# Substitutions in a minibinder against a deazaflavin-dependent oxidoreductase

Target sequence: MRQLNRGVVGRYGRLGPPAGMVLLLTTRGRRSGLEHVTPLQYEEIDGVFYVGSARGARADWFRNLVADPHVRLQVGQRQVEAEAEPITDPRRIADFFELRLGRHPRMMRLLLRAEGLPAGFDRSDLEAFASGKAVVALRPGPAASAAGLQG

Starting binder sequence: DIVKFLEKSIKDVKKLGKGIIPDKSLKLLLEFLKNDLKQVKKHKKDPKLNRKLAKQAVEWLHYQVQDIGSYDSNNPTALKLLDKFGEAREELS

Co-folded model of the target and the binder:
């Protein structure tokens, strides 16, 4: 991912958003039993997809995957089965924010300022800010891992 | 015409966000989008800068539709706008 703006021109179409920007997360509603499709920006590290929750643990999609961690992703044109690991450790969440700041500096600075993080924030400020947020690691299953090697 | 596209897109985002996200958040979002539009209008005569500003504006639109959609899973308008703005992002790349 040396040039993020070239990565954002990945495949998109009628089946989902552009690759490298947004995925569609399908969770099962615990109470309704209905599938919930939620668009989320993601980062990919070593085949694992990471998404953030600005509302932390209060987001319905987050609560759904805590109740049933087997989820489905649409990444570009691919459908991927994955296991969700909720992450609430502020240090890990701050690492995610730093990764996103490196990849999308203008957008992330605007968003963080809109959420109340002061200009010129340091790492300690970011960790304090992260305390009300969450991240989810979405790990493709064994069959999806084999499929990922083939493309 | 990128200016007309952005003007319509701002209206679409405002309509989408009403009742889904807090009014204060929607107001702030719209202020950012309107400023992006102002910059695109201001630099119409510089094609390189205009294209760069248009890309930034569409990237922000794309993110904002994603953010609003995360509040209301299965929202068909959000998913449709997300696809529209994703295509616009690629077109401007």
């Amino acid at each position: 991912m040396r040039q993020l703006n070239r990565g954002v021109v990945g495949r998109y179409g009628r089946l989902g958003p552009p690759a490298g920007m947004v995925l569609l997360l399908t969770t099962r509603g615990r109470r309704s039993g209905l599938e919930h499709v939620t668009p989320l920006q993601y980062e990919e590290i070593d085949g694992v997809f990471y998404v953030g929750s600005a509302r932390g643990a209060r987001a319905d999609w987050f609560r759904n995957l805590v109740a049933d961690p087997h989820v489905r992703l649409q990444v570009g044109q691919r459908q991927v089965e994955a296991e969700a690991e909720p992450i609430t450790d502020p240090r890990r969440i701050a690492d995610f924010f730093e990764l996103r700041l490196g990849r999308h500096p203008r957008m992330m600075r605007l968003l963080l300022r809109a959420e109340g993080l002061p200009a010129g924030f340091d790492r300690s400020d970011l960790e304090a800010f992260a305390s009300g947020k969450a991240v989810v690691a979405l790990r493709p299953g064994p069959a999806a891992s084999a499929a990922g090697l083939q493309g | 015409d990128i200016v007309k596209f952005l003007e319509k897109s701002i209206k679409d985002v405002k309509k989408l966000g009403k009742g889904i996200i807090p009014d204060k958040s929607l107001k702030l979002l719209l202020e950012f989008l309107k400023n992006d539009l102002k910059q695109v209008k201001k630099h119409k005569k510089d094609p390189k800068l205009n294209r760069k500003l248009a890309k930034q504006a569409v990237e922000w639109l794309h993110y904002q539709v994603q953010d609003i959609g995360s509040y209301d899973s299965n929202n068909p308008t959000a998913l449709k706008l997300l696809d529209k703005f994703g295509e616009a992002r690629e077109e401007l790349s």

The target is a nitroreductase family deazaflavin-dependent oxidoreductase from the Terrabacteria group, and the binder is a helical protein of 93 residues. However plausible they appear, all structures and binding effects described here are computed, not measured.

The site includes a helical stretch of the target bearing Arg106, Met107, Leu110, Leu111 and Ala114, which meets binder helices 2 and 3. Target Met21, Val22 and the strand segment from Pro39 to Gln41 lie against binder helices 3 and 4. The loop joining those helices follows the same target strand from Glu35 to Thr38. Each design is made from, and compared with, the best design so far.

## Helix 3 and the adjoining loop

Design 1 carries His62Val in helix 3, replacing a histidine that only grazes target Pro18, Met21 and Val22. Predicted affinity increases greatly, making this the best design so far. The pose shifts, and Val62 settles against target Pro18 and Met21. Binder Glu59 and Tyr63 also reach Met21, while binder Gln66 gains a hydrogen bond to target Gln41. A compact nonpolar side chain probably suits this hydrophobic loop better than a polar ring.

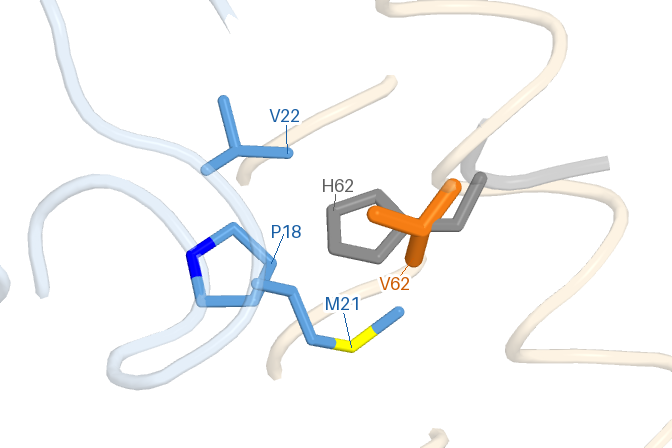
His62Val beside target Pro18, Met21 and Val22, with the old side chain in gray, the new one in orange and target residues in blue. Here and below, any dashes link polar atoms that lie close in one sampled model; the text counts only contacts that most of the models share.

In design 2, Glu59Trp replaces a helix 3 glutamate that rests against target Met21. The substitution is strongly disfavored by the calculation and is not kept. No reliable pose emerges, so the cause is uncertain, but the rigid indole may be too large for this space.

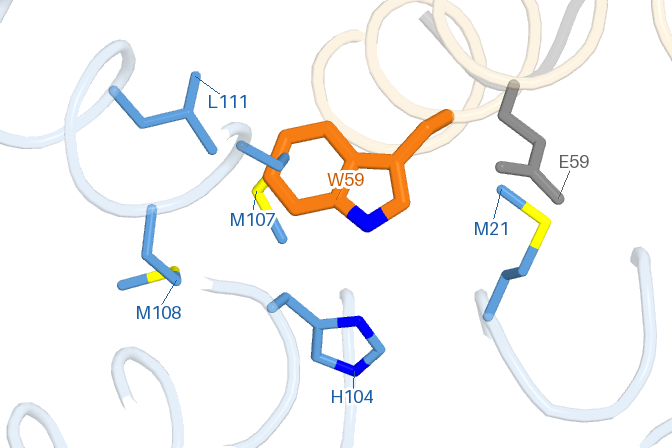
Glu59Trp laid onto the earlier design's pose, near target Met21, His104 and Met107.

Design 3 introduces Gln66Met. The glutamine contacts target Val22, Pro39, Leu40 and Gln41, hydrogen bonding to Gln41 and the Pro39 backbone. This design comes out far behind in the prediction. The binder adopts a different pose, with Met66 against target Tyr12, Leu15, Pro17 and Pro39 and a backbone hydrogen bond to Tyr12. A long side chain without glutamine's polar tip may fit the original site poorly.

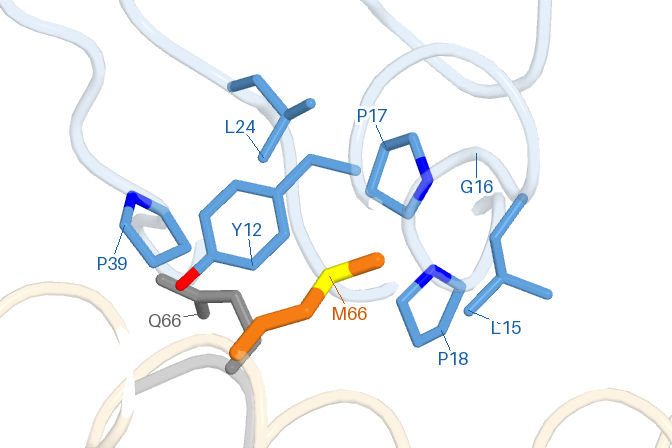
Gln66Met with the old binder laid onto the new pose, near target Tyr12, Leu15, Pro17 and Pro39.

Design 4 alters the binder loop with Asn74Thr. The asparagine lies against target His36 and hydrogen bonds to the backbone of Glu35 and Val37, while its own backbone also pairs with Val37. The change is predicted to be very damaging, and the binder cannot be placed with confidence. In this background, the loop may depend on the reach of the asparagine amide.

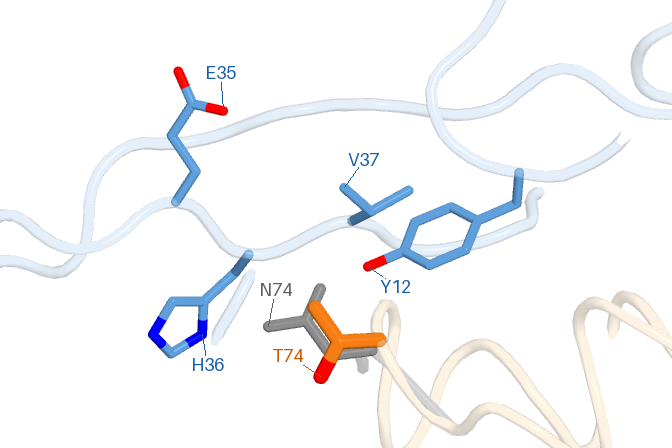
Asn74Thr laid onto the earlier design's pose, beside target Glu35, His36 and Val37.

## The target's helical face and neighboring strands

Design 5 combines Trp60Val and Glu87Ile. Binder Trp60 covers target Arg106, Met107, Leu110 and Leu111, and Glu87, in binder helix 4, touches target Leu15. Together the substitutions are predicted to diminish binding sharply. Val60 retains target Met107 and Leu110, whereas Ile87 has no stable partner. The pose shifts, adding contacts with target Arg106 and Arg113 but losing some with Pro18 and Met21. That withdrawal from the target loop may be costly, though neither substitution can be singled out.

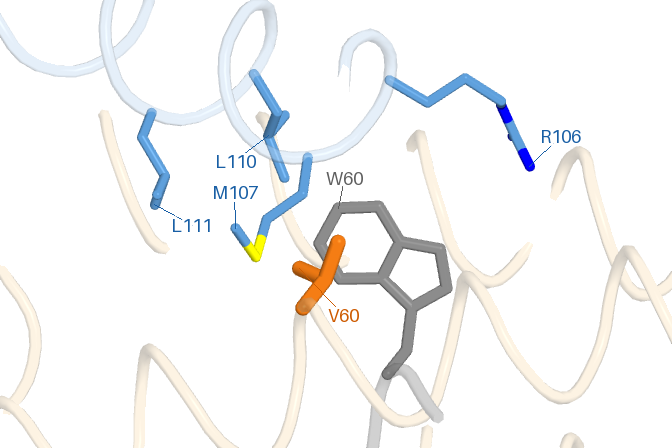
Trp60Val with target Arg106, Met107, Leu110 and Leu111.

Design 6 pairs Leu28Val with Asp36Leu in helix 2, where Leu28 touches target Ala114 and Asp36 forms a salt bridge with target Arg106. Predicted affinity decreases, and the pair is dropped. Val28 still meets Ala114, but Leu36 makes no lasting contact. New interactions of binder Ser25 with target Ala114 and binder Leu29 with target Leu110 apparently fail to compensate. Either substitution could be responsible.

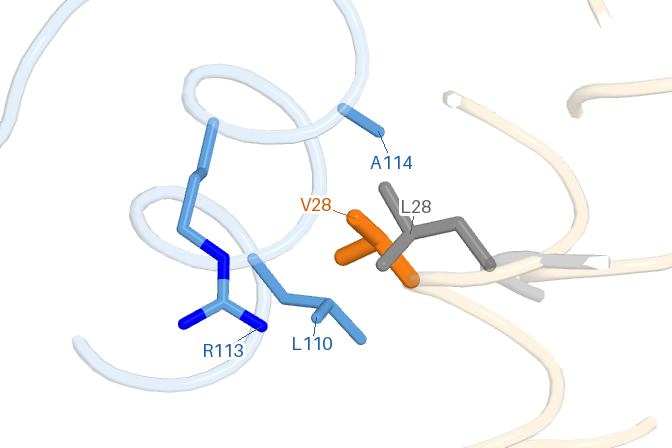
Leu28Val near target Leu110, Arg113 and Ala114.

In design 7, Gly69Trp replaces a helix 3 glycine that lightly brushes target Thr38 and Pro39. The design falls far behind in the prediction and yields no dependable pose. Glycine probably lets the helix approach the target strand more closely than a bulky indole allows.

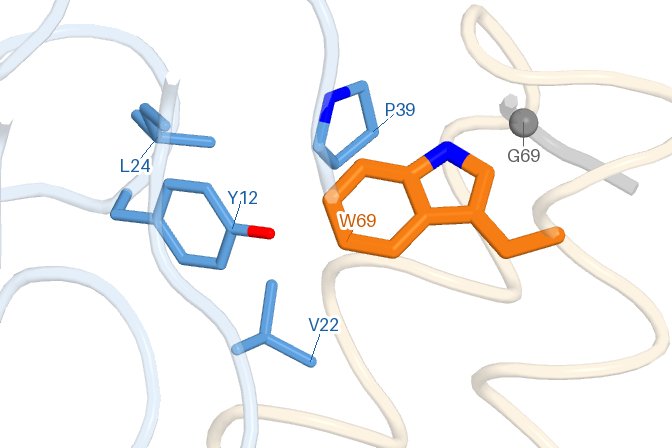
Gly69Trp with target Tyr12, Val22, Leu24 and Pro39.

Design 8 carries Leu29Phe, at a helix 2 leucine with no consistent target contact. The substitution is predicted to boost binding and joins Val62 in the best design so far. Phe29 lies against target Leu111 and Ala114, suggesting that the larger ring reaches a hydrophobic surface that leucine does not reliably cover.

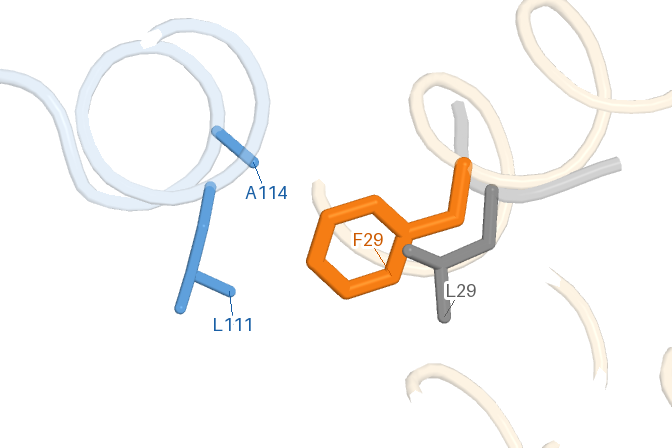
Leu29Phe beside target Leu111 and Ala114.

Design 9 introduces Asp36Ala at the aspartate that pairs with target Arg106. Predicted affinity is essentially unchanged, and Asp36 is retained. Ala36 has no steady partner, so the salt bridge appears to contribute little, as is common for ion pairs that compete with water.

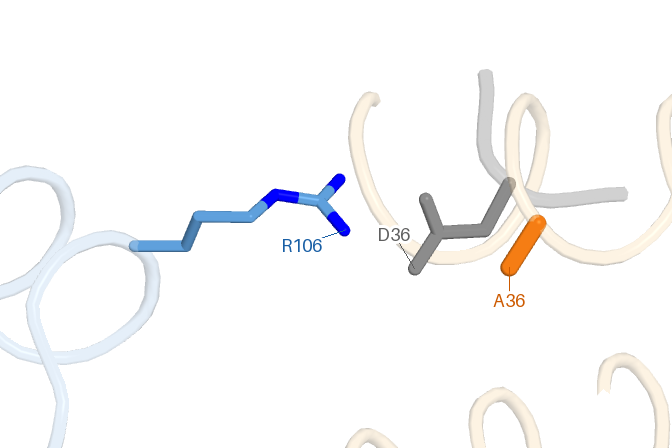
Asp36Ala with target Arg106.

## The central surface around target Met21 and Pro39

In design 10, Tyr63Arg replaces a helix 3 tyrosine lodged against target Met21, Gln41 and Met107. The calculation strongly disfavors it, giving no trustworthy pose. The flanking methionines likely suit an aromatic ring much better than a flexible, charged side chain.

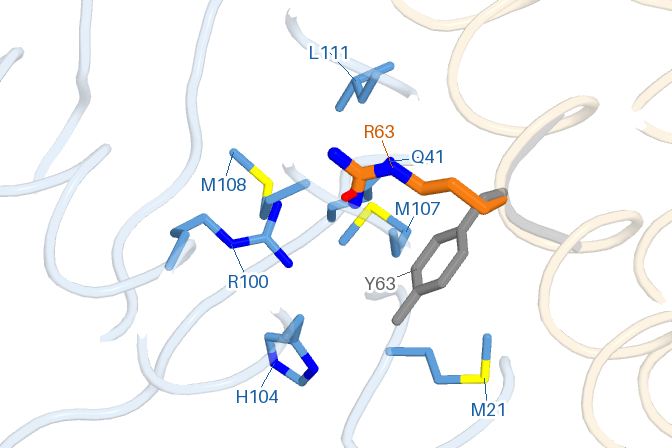
Tyr63Arg laid onto the earlier design's pose, among target Met21, Gln41, Arg100, His104 and Met107.

Design 11 places Leu82Glu in helix 4, where the leucine contacts target Pro18 and Val22. Predicted affinity decreases steeply, and the binder's position becomes uncertain. Burying a carboxylate against these nonpolar residues would probably strip it of water without offering a polar partner.

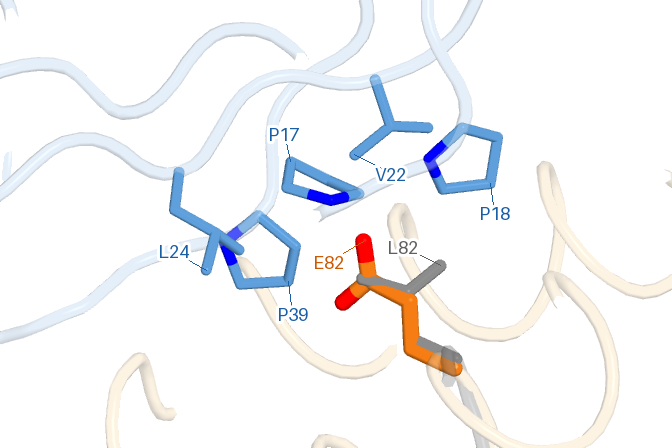
Leu82Glu laid onto the earlier design's pose, near target Pro18, Val22 and Pro39.

Design 12 carries Gln66Val, replacing the glutamine that touches target Val22 and Leu40 and hydrogen bonds to Pro39 and Gln41. It is predicted to be tolerated, with no clear gain, and is not carried forward. Val66 contacts target Val22, Pro39 and Leu40 without those hydrogen bonds, which therefore seem dispensable when the side chain is compact. Elsewhere, binder Leu28 reaches target Leu110, and binder Ser73 parts from target His36.

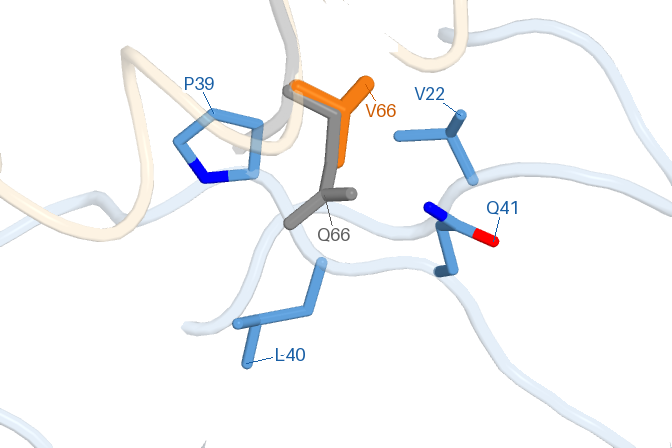
Gln66Val with target Val22, Pro39, Leu40 and Gln41.

Design 13 combines Trp60Asp and Gln66Ala. Here the tryptophan rests on target Met107 and Leu110, and the glutamine spans target Val22 and Pro39 to Gln41. The pair comes out ahead in the prediction, and both enter the best design so far. Asp60 forms a salt bridge with target Arg106 and still touches Met107, while Ala66 sits against target Val22 and Pro39. Binder Phe32 and Gln56 gain contact with Arg106, and binder Tyr63 gains a backbone hydrogen bond to target Gln41, although binder Leu82 leaves target Pro18. Charge pairing and a closer fit at the strand may both help, but their effects cannot be separated.

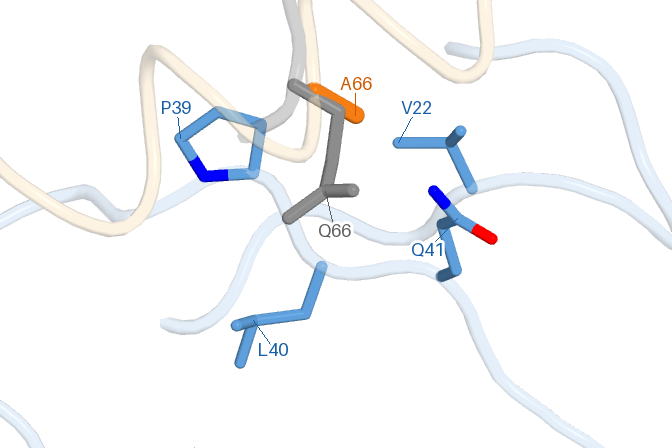
Gln66Ala with target Val22, Pro39, Leu40 and Gln41.

## Helix 4 and the loop region before it

In design 14, Asp83Lys reverses the charge of a helix 4 residue touching target Tyr12. Predicted affinity stays about level, and the substitution is not kept. Lys83 also meets Tyr12, and binder Leu79 gains contact with target Pro39. Charge seems to matter little at this position.

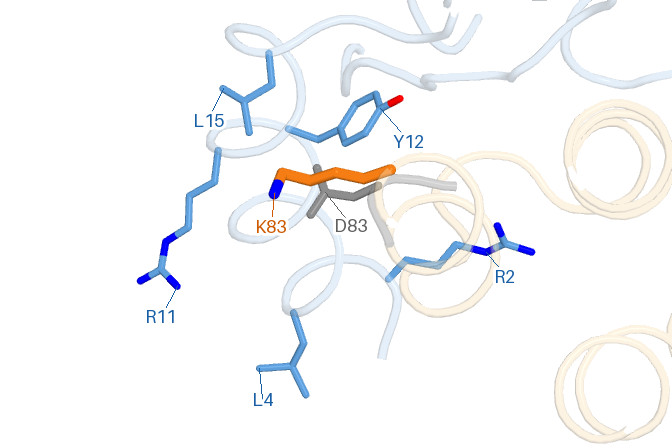
Asp83Lys near target Arg11, Tyr12 and Leu15.

Design 15 pairs Asn74Thr with Asp83Gly, altering the asparagine that holds target Glu35 to Val37 and the aspartate beside target Tyr12. The combination is predicted to be tolerated, leaving the best design so far unchanged. Thr74 keeps side-chain and backbone hydrogen bonding to target Val37 but loses Glu35 and His36. Gly83 only skims Tyr12, and binder Leu79 reaches target Pro39. The contrast with design 4 suggests that threonine's effect depends on its background, whether through Gly83 or the substitutions adopted in between.

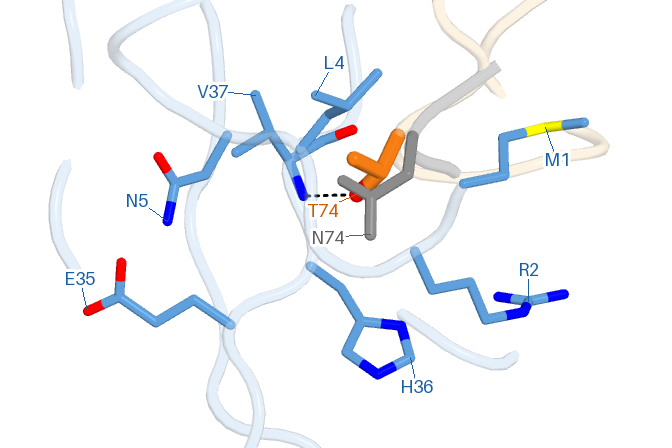
Asn74Thr near target Glu35, His36 and Val37.

Design 16 introduces Glu87Asp, shortening a side chain in marginal contact with target Arg14. The calculation shows no real preference, so Glu87 stays. Asp87 has no persistent contact, while binder Leu79 again meets target Pro39. The glancing interaction with Arg14 probably adds little.

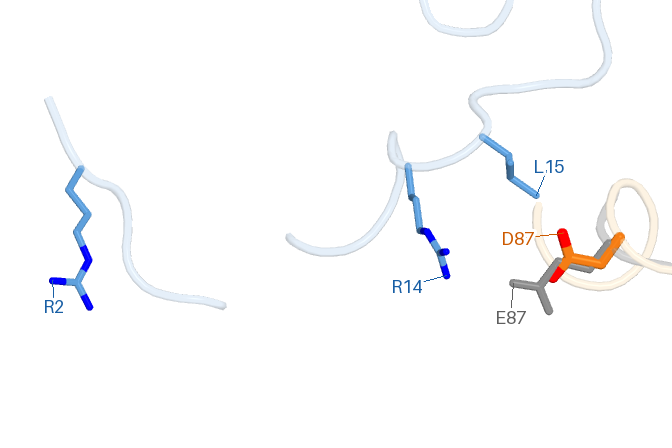
Glu87Asp with target Arg2, Arg14 and Leu15.

In design 17, Lys84Leu replaces a helix 4 lysine that does not steadily engage the target. The change is predicted to be neutral and is not adopted. Leu84 likewise finds no partner, consistent with a position outside the interface.

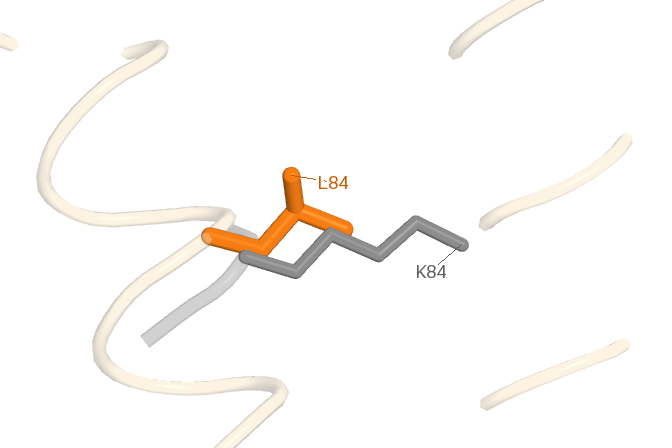
Lys84Leu, with no target residue close enough to be drawn.

Design 18 carries Ser70Trp in helix 3, where the serine makes a backbone hydrogen bond to target Arg55. The substitution is predicted to diminish binding. Trp70 contacts target Leu40, Ser53, Arg55, Ala59 and Trp61, but the hydrogen bond disappears. The broader contact does not explain the decline, which may reflect crowding or the lost bond.

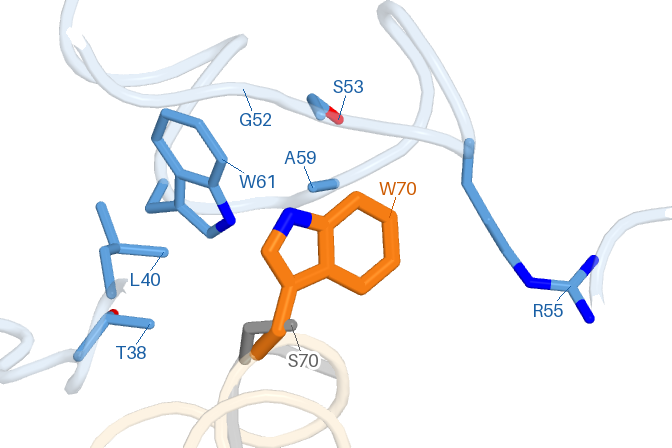
Ser70Trp among target Leu40, Ser53, Arg55, Ala59 and Trp61.

## The whole interface

Design 13 is the best overall and comes out far ahead of the starting binder in the prediction. It carries Leu29Phe, Trp60Asp, His62Val and Gln66Ala, and its interface is modelled with confidence.

Final binder sequence: DIVKFLEKSIKDVKKLGKGIIPDKSLKLFLEFLKNDLKQVKKHKKDPKLNRKLAKQAVEDLVYQVADIGSYDSNNPTALKLLDKFGEAREELS

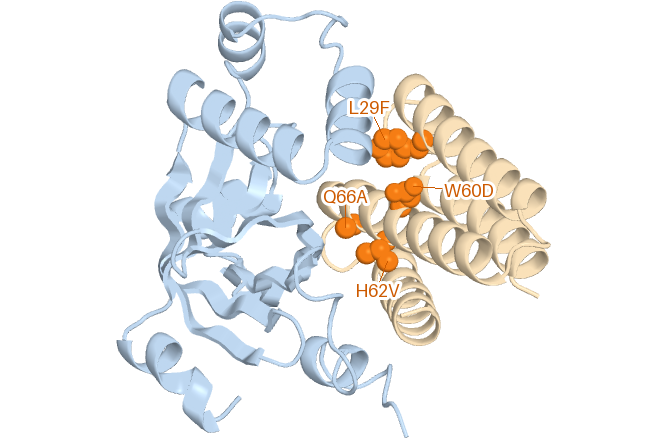
The final complex, with the target in pale blue, the binder in pale orange and side chains that differ from the start as orange spheres.

The predictions favor a binder that covers the target's nonpolar surfaces with side chains of matching size. The clearest gains come from a compact hydrophobic residue at binder position 62, against target Pro18 and Met21, and an aromatic ring at position 29, against the target helix around Leu111. Binder Tyr63, beside target Met21 and Met107, and binder Leu82, near target Pro39, also appear to carry the interface, and the charged replacement tried at each is strongly disfavored.

An acidic residue at binder position 60, facing target Arg106, is favored together with alanine at position 66. That position also accepts glutamine or valine, but not methionine. Asparagine is the safer choice at binder position 74 for hydrogen bonding to the target strand, since threonine is tolerated in only one of the backgrounds tried. Binder positions 36, 83, 84 and 87 accept the single substitutions tried with little predicted effect.

The calculations argue against tryptophan at binder positions 59, 69 and 70, and against the pairs Trp60Val with Glu87Ile and Leu28Val with Asp36Leu. Along helix 3, they favor keeping the ring of Tyr63 and surrounding it with modest side chains that fit the target closely.